The target was a histidine kinase from Gammaproteobacteria, possibly a single domain of it.

Target sequence: MTKVVLYDWQPGFNKVALNRLLRNQANYSLASAKQAVDSLLEGKSLEIVVDSAYRPKAFLNDAISLGAVGKIITREQNEQLAEIRTLVAKMLETEAARLSQVKEIELV

Starting minibinder sequence: SLSDSEIEEKIRELSNKALAAGVFEELYEILKEAAAISDFGPPPEEREKFVKERKEKYKDYPEIQEVLDLIEEIFERGKKAYELQ

A model of the two together, with the target as the first chain:
């Protein structure tokens, strides 16, 4: 599954047209599209799922014409992004478990 | 201090910024190495060395500096447990 990442915008950015593009080409609801555009304006990145490889490139080109800045991510990069989420969750769990284990030993 | 969900969200955003900056593979490898260190559980000195060496190696890459700061914060949680009196 190929993703488009939008991570910035330039002067003249057309937020109304990007809202429409998200709804028409990426299956966003009206509410989801508004939240996505607002997030981009606040400096957050948008990860946009598109169903075909050629649609992601066309989508990106349209978004760029509206003043967005973005990139297509490969399937491998998308899998690595998912793995990063797992790695971070595991690190947090492991370090928390160290504290709990020490406290449990002291009580016994 | 940052919650688990705040750390997770910040790393997700930094991963996307690293993709844009062309340093995603470096960030990914660092996180894999950090997770392996967390799982192994070496003394605090080895964790500090890991972070310090990579902060120097990637000094010109802000996205990597920020993720190393977050890794350091995660390691600090385990360090406090290890340093309990």
């Amino acid at each position: 599954m190929t993703k488009v990442v939008l991570y910035d915008w330039q002067p003249g950015f057309n937020k109304v047209a990007l809202n429409r593009l998200l709804r028409n080409q990426a299956n966003y609801s009206l509410a989801s599209a508004k939240q996505a555009v607002d997030s981009l304006l606040e400096g957050k990145s948008l990860e946009i799922v598109v169903d075909s490889a050629y649609r992601p490139k066309a989508f990106l080109n349209d978004a760029i014409s509206l003043g967005a800045v973005g990139k297509i991510i490969t399937r491998e990069q998308n899998e690595q992004l998912a793995e990063i989420r797992t790695l971070v969750a595991k690190m947090l769990e492991t370090e928390a478990a160290r504290l709990s284990q020490v406290k449990e030993i002291e009580l016994v | 201090s940052l919650s688990d969900s705040e750390i997770e969200e910040k790393i997700r955003e930094l991963s996307n910024k690293a993709l844009a900056a062309g340093v995603f593979e470096e960030l990914y490898e660092i996180l894999k190495e950090a997770a392996a260190i967390s799982d192994f559980g070496p003394p605090p000195e080895e964790r500090e060395k890991f972070v310090k060496e990579r902060k120097e190696k990637y000094k010109d890459y802000p996205e990597i500096q920020e993720v190393l700061d977050l890794i350091e914060e995660i390691f600090e949680r385990g360090k406090k447990a290890y340093e309990l009196q």

All structures and binding outcomes described here were computational predictions, and none was measured in an experiment.

## Variant 1: E13Q+N16D+F75E

Here E13Q+N16D+F75E kept predicted binding about level with the starting design, which remained the parent sequence. In the binder's first helix, E13 had rested against the target's loop residue K44, whereas Q13 lay against target G43 and hydrogen-bonded to the backbone of target Y7. D16 hydrogen-bonded to target S45 in place of E47, an understandable change since two carboxylates tend to repel. F75E, in the fourth helix, altered a position with only glancing contact. Gains and losses may have offset each other, but the swaps could not be judged separately.

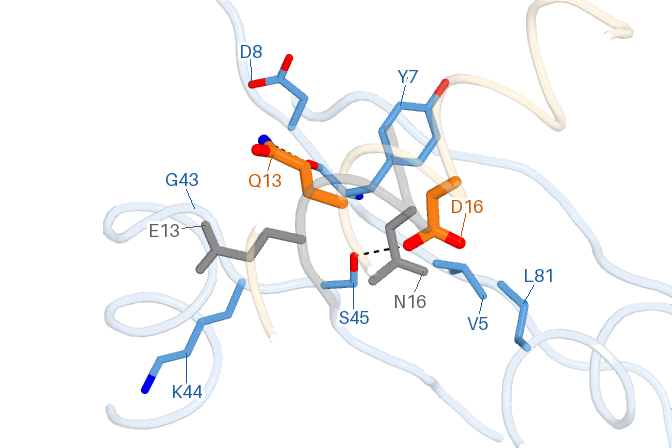
E13Q and N16D are shown with target residues including Y7, G43, K44 and S45, with old side chains in gray, new ones in orange and target residues in blue. In every panel, a dashed line is a polar contact in that particular model; a bond that most other predictions lack is treated as absent in the text.

## Variant 2: D4S

Once D4S was introduced, the modelled interaction persisted essentially unaltered, and the swap was not kept. Near the start of the binder's first helix, aspartate and serine both leaned on target L92. A leucine offers no partner for a charge, which may explain why the carboxylate was dispensable.

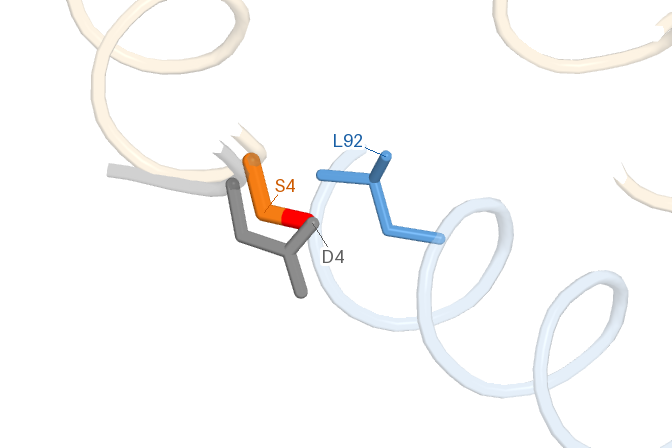
D4S is shown beside target L92.

## Variant 3: R12K

Predicted affinity for the R12K variant stayed about the same, so the parent sequence stood. Binder R12, in the first helix, had formed a salt bridge with E47 on a target strand. Lysine kept the positive charge but only grazed E47, suggesting that this exposed kind of ion pair contributed little on balance.

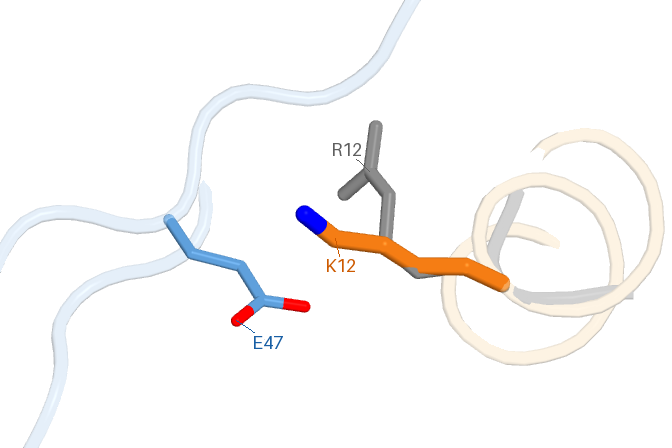
R12K is shown beside target E47.

## Variant 4: S15A+L19I+D39A

Here S15A+L19I+D39A held predicted binding steady, and the set was not adopted. Binder A15, like the serine before it, only brushed target L81 and I84. Further along the first helix, I19 preserved the leucine's backbone hydrogen bond to target K71 and its contacts with target I73, Q77 and L81, while also leaning on K71. In the second helix, D39A removed a faint contact with target R98. The level result could have concealed opposing effects.

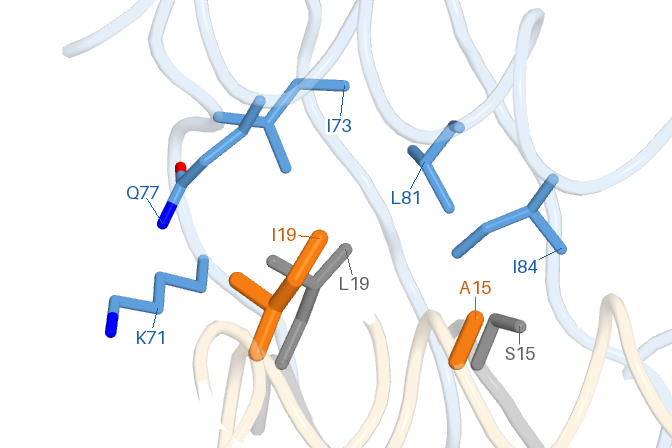
S15A and L19I are shown with target K71, I73, Q77, L81 and I84.

## Variant 5: A35R

Once A35R was introduced, the predicted interaction was about as strong as before, and alanine was retained. Binder A35, in the second helix, had sat against L87 and M91 on the target's long helix. Arginine kept those contacts, reached target K90 and hydrogen-bonded to target T94. The cost of ordering a long, flexible side chain near another positive charge may have cancelled these additions.

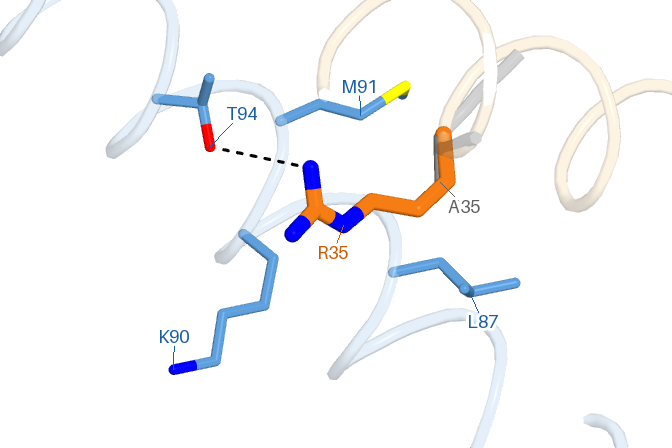
A35R is shown with target L87, K90, M91 and T94.

## Variant 6: K32H

Predicted affinity for the K32H variant was little changed, and the parent sequence stayed as it was. Binder K32, also in the second helix, had lain against target L87. Histidine did likewise and added a hydrogen bond to target E83. Such bonds replace ones already made with water, which may be why this one brought no clear benefit.

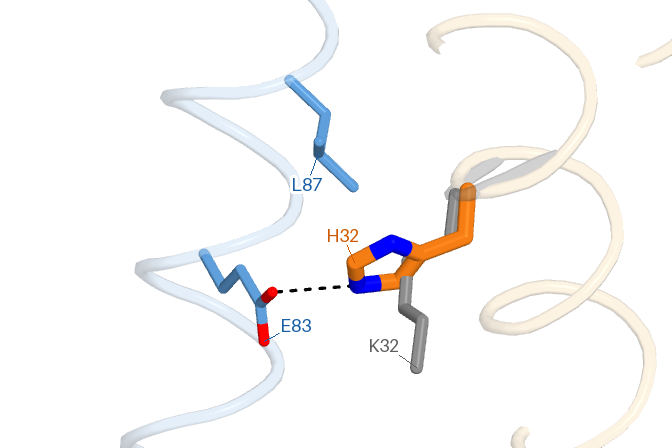
K32H is shown with target E83 and L87.

## Variant 7: R12M

Here R12M left predicted binding roughly unchanged and was not carried forward. The binder's salt bridge to target E47 disappeared, as did the hydrogen bond from binder N16 to that residue. Methionine instead settled against target L81 and R85, while binder E9 paired with R85. Together with R12K, this suggested that position 12 did not depend on its salt bridge and could trade polar contact for nonpolar contact.

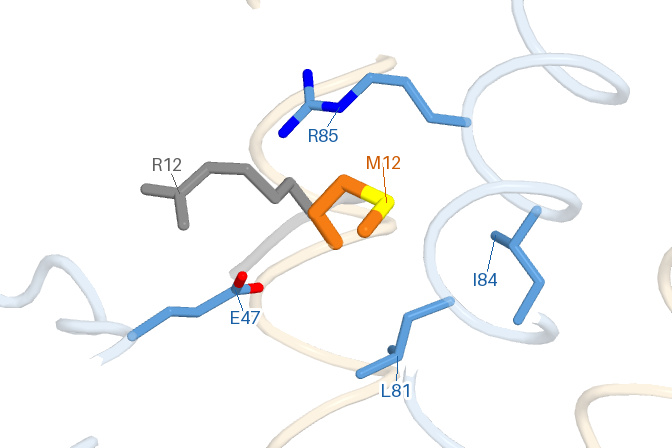
R12M is shown with target E47, L81, I84 and R85.

## Variant 8: R47W

Once R47W was introduced, the computed interaction held at about its previous strength, so the parent sequence was retained. Binder R47, in the third helix, had formed a salt bridge with target E95 while sitting near the positive target R98. Tryptophan made no lasting contact, so an attraction and a repulsion were probably lost together. A new salt bridge between binder D39 and target K90 may also have compensated.

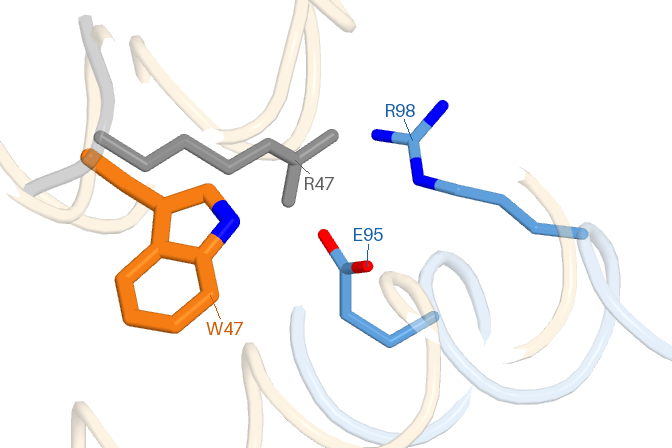
R47W is shown with target E95 and R98.

## Variant 9: A20G

Predicted affinity for the A20G variant went up, and it became the parent sequence. Binder A20, at the end of the first helix, had pressed against Y7 on a target strand, whereas glycine only skimmed target Y7 and K71. Lost contact does not by itself explain a gain. Removing the methyl group may have relieved crowding, or glycine's flexible backbone may have let the helix end sit more comfortably against the strands.

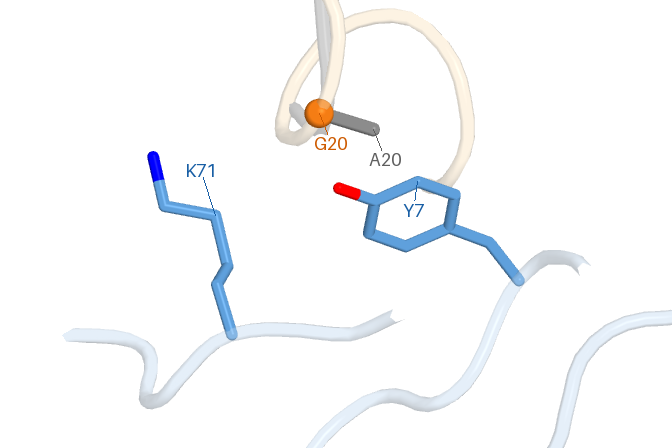
A20G is shown with target Y7 and K71.

## Variant 10: E8L

Here E8L kept predicted binding level with the new parent sequence and was not adopted. Binder E8, in the first helix, had contacted only target L92. Leucine spread across target R85, V88, A89 and L92, and binder I7 also met L92. Although leucine suited this largely nonpolar patch chemically, the broader contact gave no clear advantage.

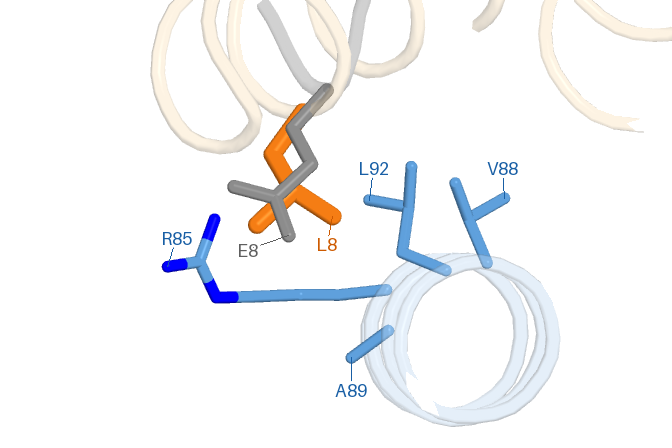
E8L is shown with target R85, V88, A89 and L92.

## Variant 11: N16Q

Once N16Q was introduced, the predicted interaction weakened, and asparagine stayed. In the parent sequence, binder N16 nestled against target V5 and S45 and hydrogen-bonded to target S45 and E47. Glutamine, one methylene longer, kept only the bond to E47. Binder R12 also lost its salt bridge, and binder E13 lost its hydrogen bonds to target S45. Length seemed to be the problem, since the shorter aspartate had been tolerated in the first variant, albeit alongside other swaps.

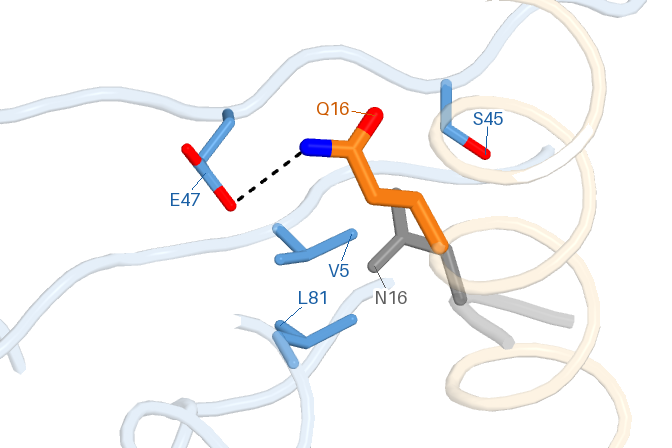
N16Q is shown with target V5, S45, E47 and L81.

## Variant 12: L31G

Predicted affinity for the L31G variant stayed about the same, and the swap was set aside. Binder L31, in the second helix, had rested on target I84, while glycine made only slight contact with target L87. Removing a hydrophobic side chain and putting glycine within a helix would usually be costly. The contacts did not explain this tolerance, although binder F24 and Y28 may have covered I84 well enough.

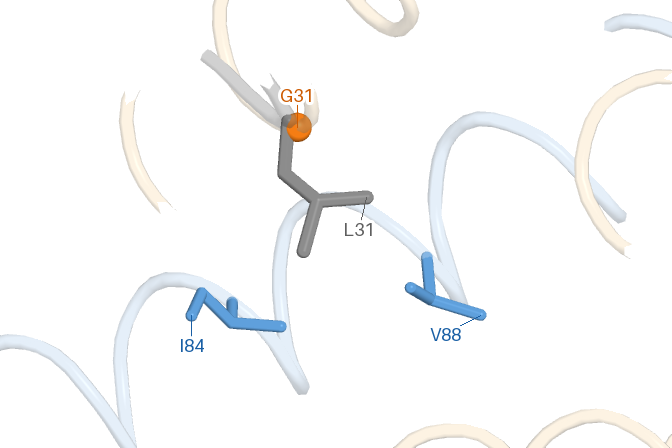
L31G is shown with target I84 and V88.

## Variant 13: E13K

Here E13K lowered predicted binding, so the parent sequence kept its glutamate. Binder E13 had lain along target K44 and S45, hydrogen-bonding to both the side chain and backbone of S45. Lysine touched only target G43, and binder N16 lost its hydrogen bond to target E47. Lysine cannot accept hydrogen bonds, and its charge was probably unwelcome near K44. This reading also fitted the earlier tolerance of glutamine, an uncharged acceptor, in a combined variant.

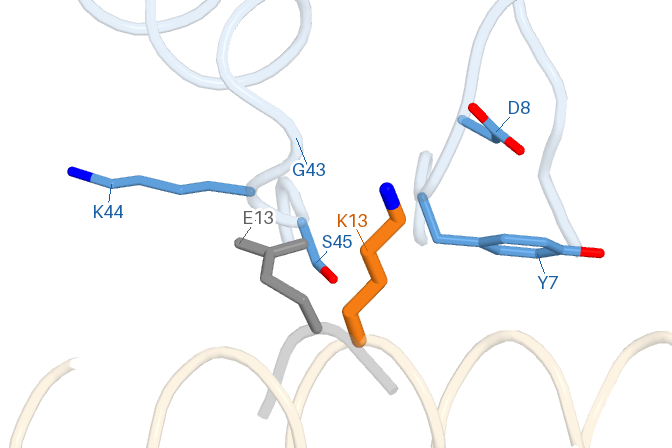
E13K is shown with target residues including G43, K44 and S45.

## Variant 14: S15R

Once S15R was introduced, the modelled interaction weakened, and the swap was dropped. Binder S15 had made only light contact with target L81 and I84. Arginine lay against both, hydrogen-bonded to the backbone of L81 and formed a salt bridge with target E47. These additions did not account for the decline. Since alanine had been tolerated here in a combined variant, a bulky, charged group may have been costly to fit beside these nonpolar residues.

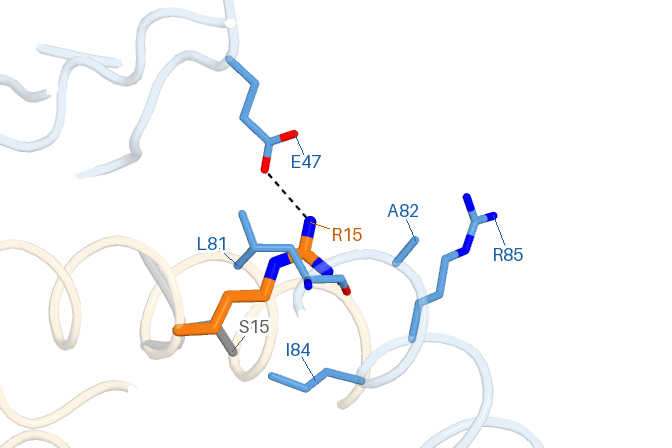
S15R is shown with target residues including E47, L81 and I84.

## Variant 15: L19I

Predicted affinity for the L19I variant rose, making A20G+L19I the parent sequence. Isoleucine kept the binder's backbone hydrogen bond to target K71 and its contact with target Q77, but no longer leaned on target I73 or L81. Its branch near the backbone may have suited the helix end, although the contacts offered no clear explanation. The same swap had given no net gain alongside S15A and D39A, so its benefit may have required G20 or been masked by those swaps.

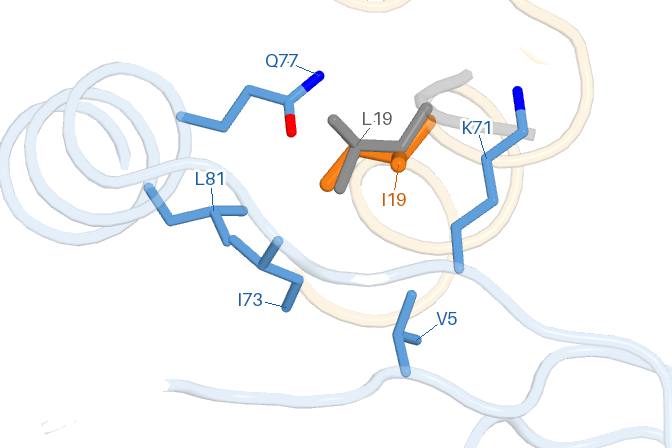
L19I is shown with target residues including K71, I73, Q77 and L81.

## Variant 16: D4N+A36P+Y61N

Here D4N+A36P+Y61N raised predicted binding, and all three swaps entered the parent sequence. Binder N4 lay against target L92 as aspartate had. Position 36 in the second helix and position 61 in a loop made no persistent target contact before or after. Elsewhere, binder I7 met target L92, and binder D39 and G78 gained backbone hydrogen bonds to target R98 and E95, respectively. Binder K32 lost contact with target L87, and binder I74 with target E95. This pattern suggested a small repositioning, perhaps because proline bent the second helix, but no single swap could be credited.

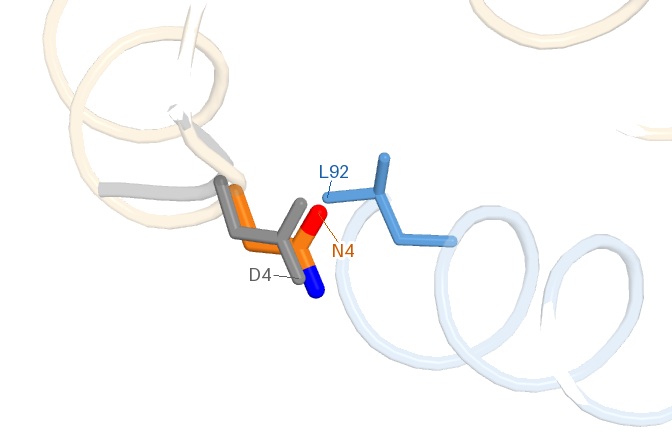
D4N is shown beside target L92.

## Variant 17: R47T

Once R47T was introduced, the predicted interaction remained much the same, and arginine was kept. Threonine at binder position 47 lost both the salt bridge to target E95 and the proximity to target R98. The backbone hydrogen bond from binder D39 to R98 also disappeared, as did contact between binder I19 and target Q77. As with tryptophan, the result suggested that this arginine offered little net benefit.

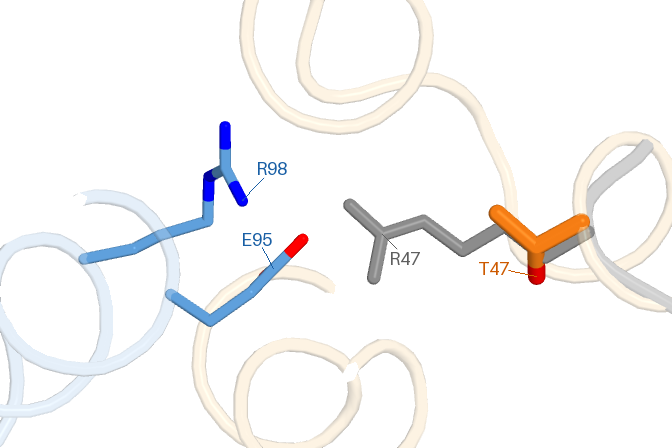
R47T is shown with target E95 and R98.

## Variant 18: K17R+G22K+D39N

Predicted affinity for the K17R+G22K+D39N variant fell sharply, and the parent sequence was left intact. Binder K17, in the first helix, had hydrogen-bonded to the backbone of target G43, whereas arginine found no stable partner. In the following binder loop, K22 placed a positive charge near target K71, and binder I19 lost its backbone hydrogen bond to that residue. Binder N39 lacked the backbone bond that D39 had made to target R98. A new salt bridge from binder K80 to target E106 did not make up the difference. Repulsion and the loss of a flexible loop glycine were plausible causes, but none of the swaps was tested alone.

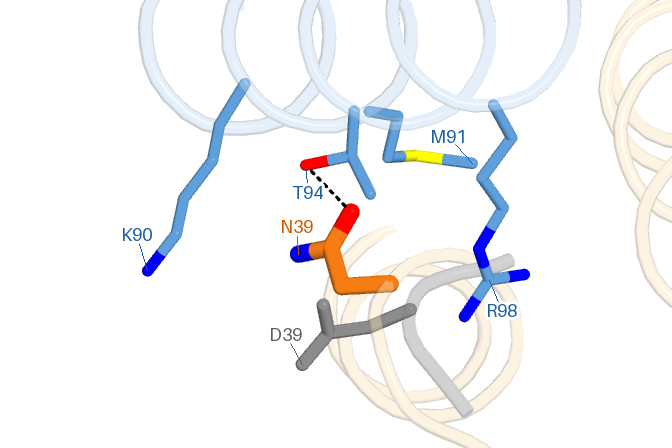
D39N is shown with target K90, M91, T94 and R98.

## Variant 19: F40Y

Here F40Y kept predicted binding steady and was not adopted. At the end of the binder's second helix, phenylalanine and tyrosine both merely grazed target R98. The added hydroxyl found no partner on the target, consistent with a position at the margin of the interface.

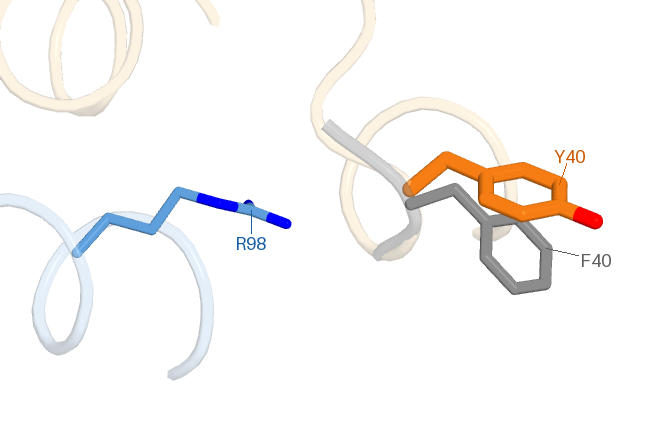
F40Y is shown beside target R98.

## The final design

The best design was variant 16, carrying D4N+L19I+A20G+A36P+Y61N. Its predicted binding was far better than that of the starting design, and its interface was modelled with confidence.

Final sequence: SLSNSEIEEKIRELSNKAIGAGVFEELYEILKEAAPISDFGPPPEEREKFVKERKEKYKDNPEIQEVLDLIEEIFERGKKAYELQ

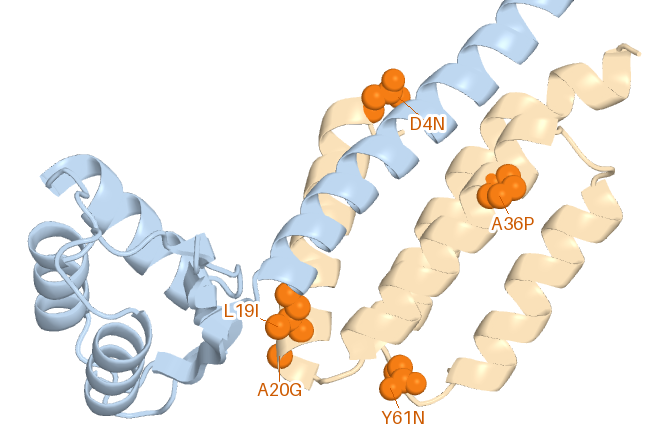
The whole final complex is shown with the target in pale blue, the binder in pale orange and the side chains that differ from the start as orange spheres.

The predictions favored a binder that covered the nonpolar face of the target's long helix. Binder F24 and Y28 lay around target I84, binder I7 and I11 met target L92 and V88, and binder A34, A35 and I74 surrounded target M91. Further along, binder S38 hydrogen-bonded to target E95, and binder A81 and L84 reached target V102. Most of these positions were never varied, so their importance was inferred from the structure alone.

The clearest predicted preferences lay where the binder's first helix met the target's strands and loop. They favored a hydrogen-bond acceptor such as glutamate at binder position 13, a small residue at 15, a short polar side chain such as asparagine at 16, and isoleucine at 19 paired with glycine at 20. D4N+A36P+Y61N was favored as a set, while binder positions 8, 12, 31, 32, 35, 40 and 47 tolerated the swaps tried without gaining from them.

The predictions argued against lysine at binder position 13, arginine at 15, glutamine at 16 and the K17R+G22K+D39N combination. Overall, they favored a close fit against the target's G43–S45 loop and K71, with no added positive charge nearby, over longer side chains that simply made more contacts.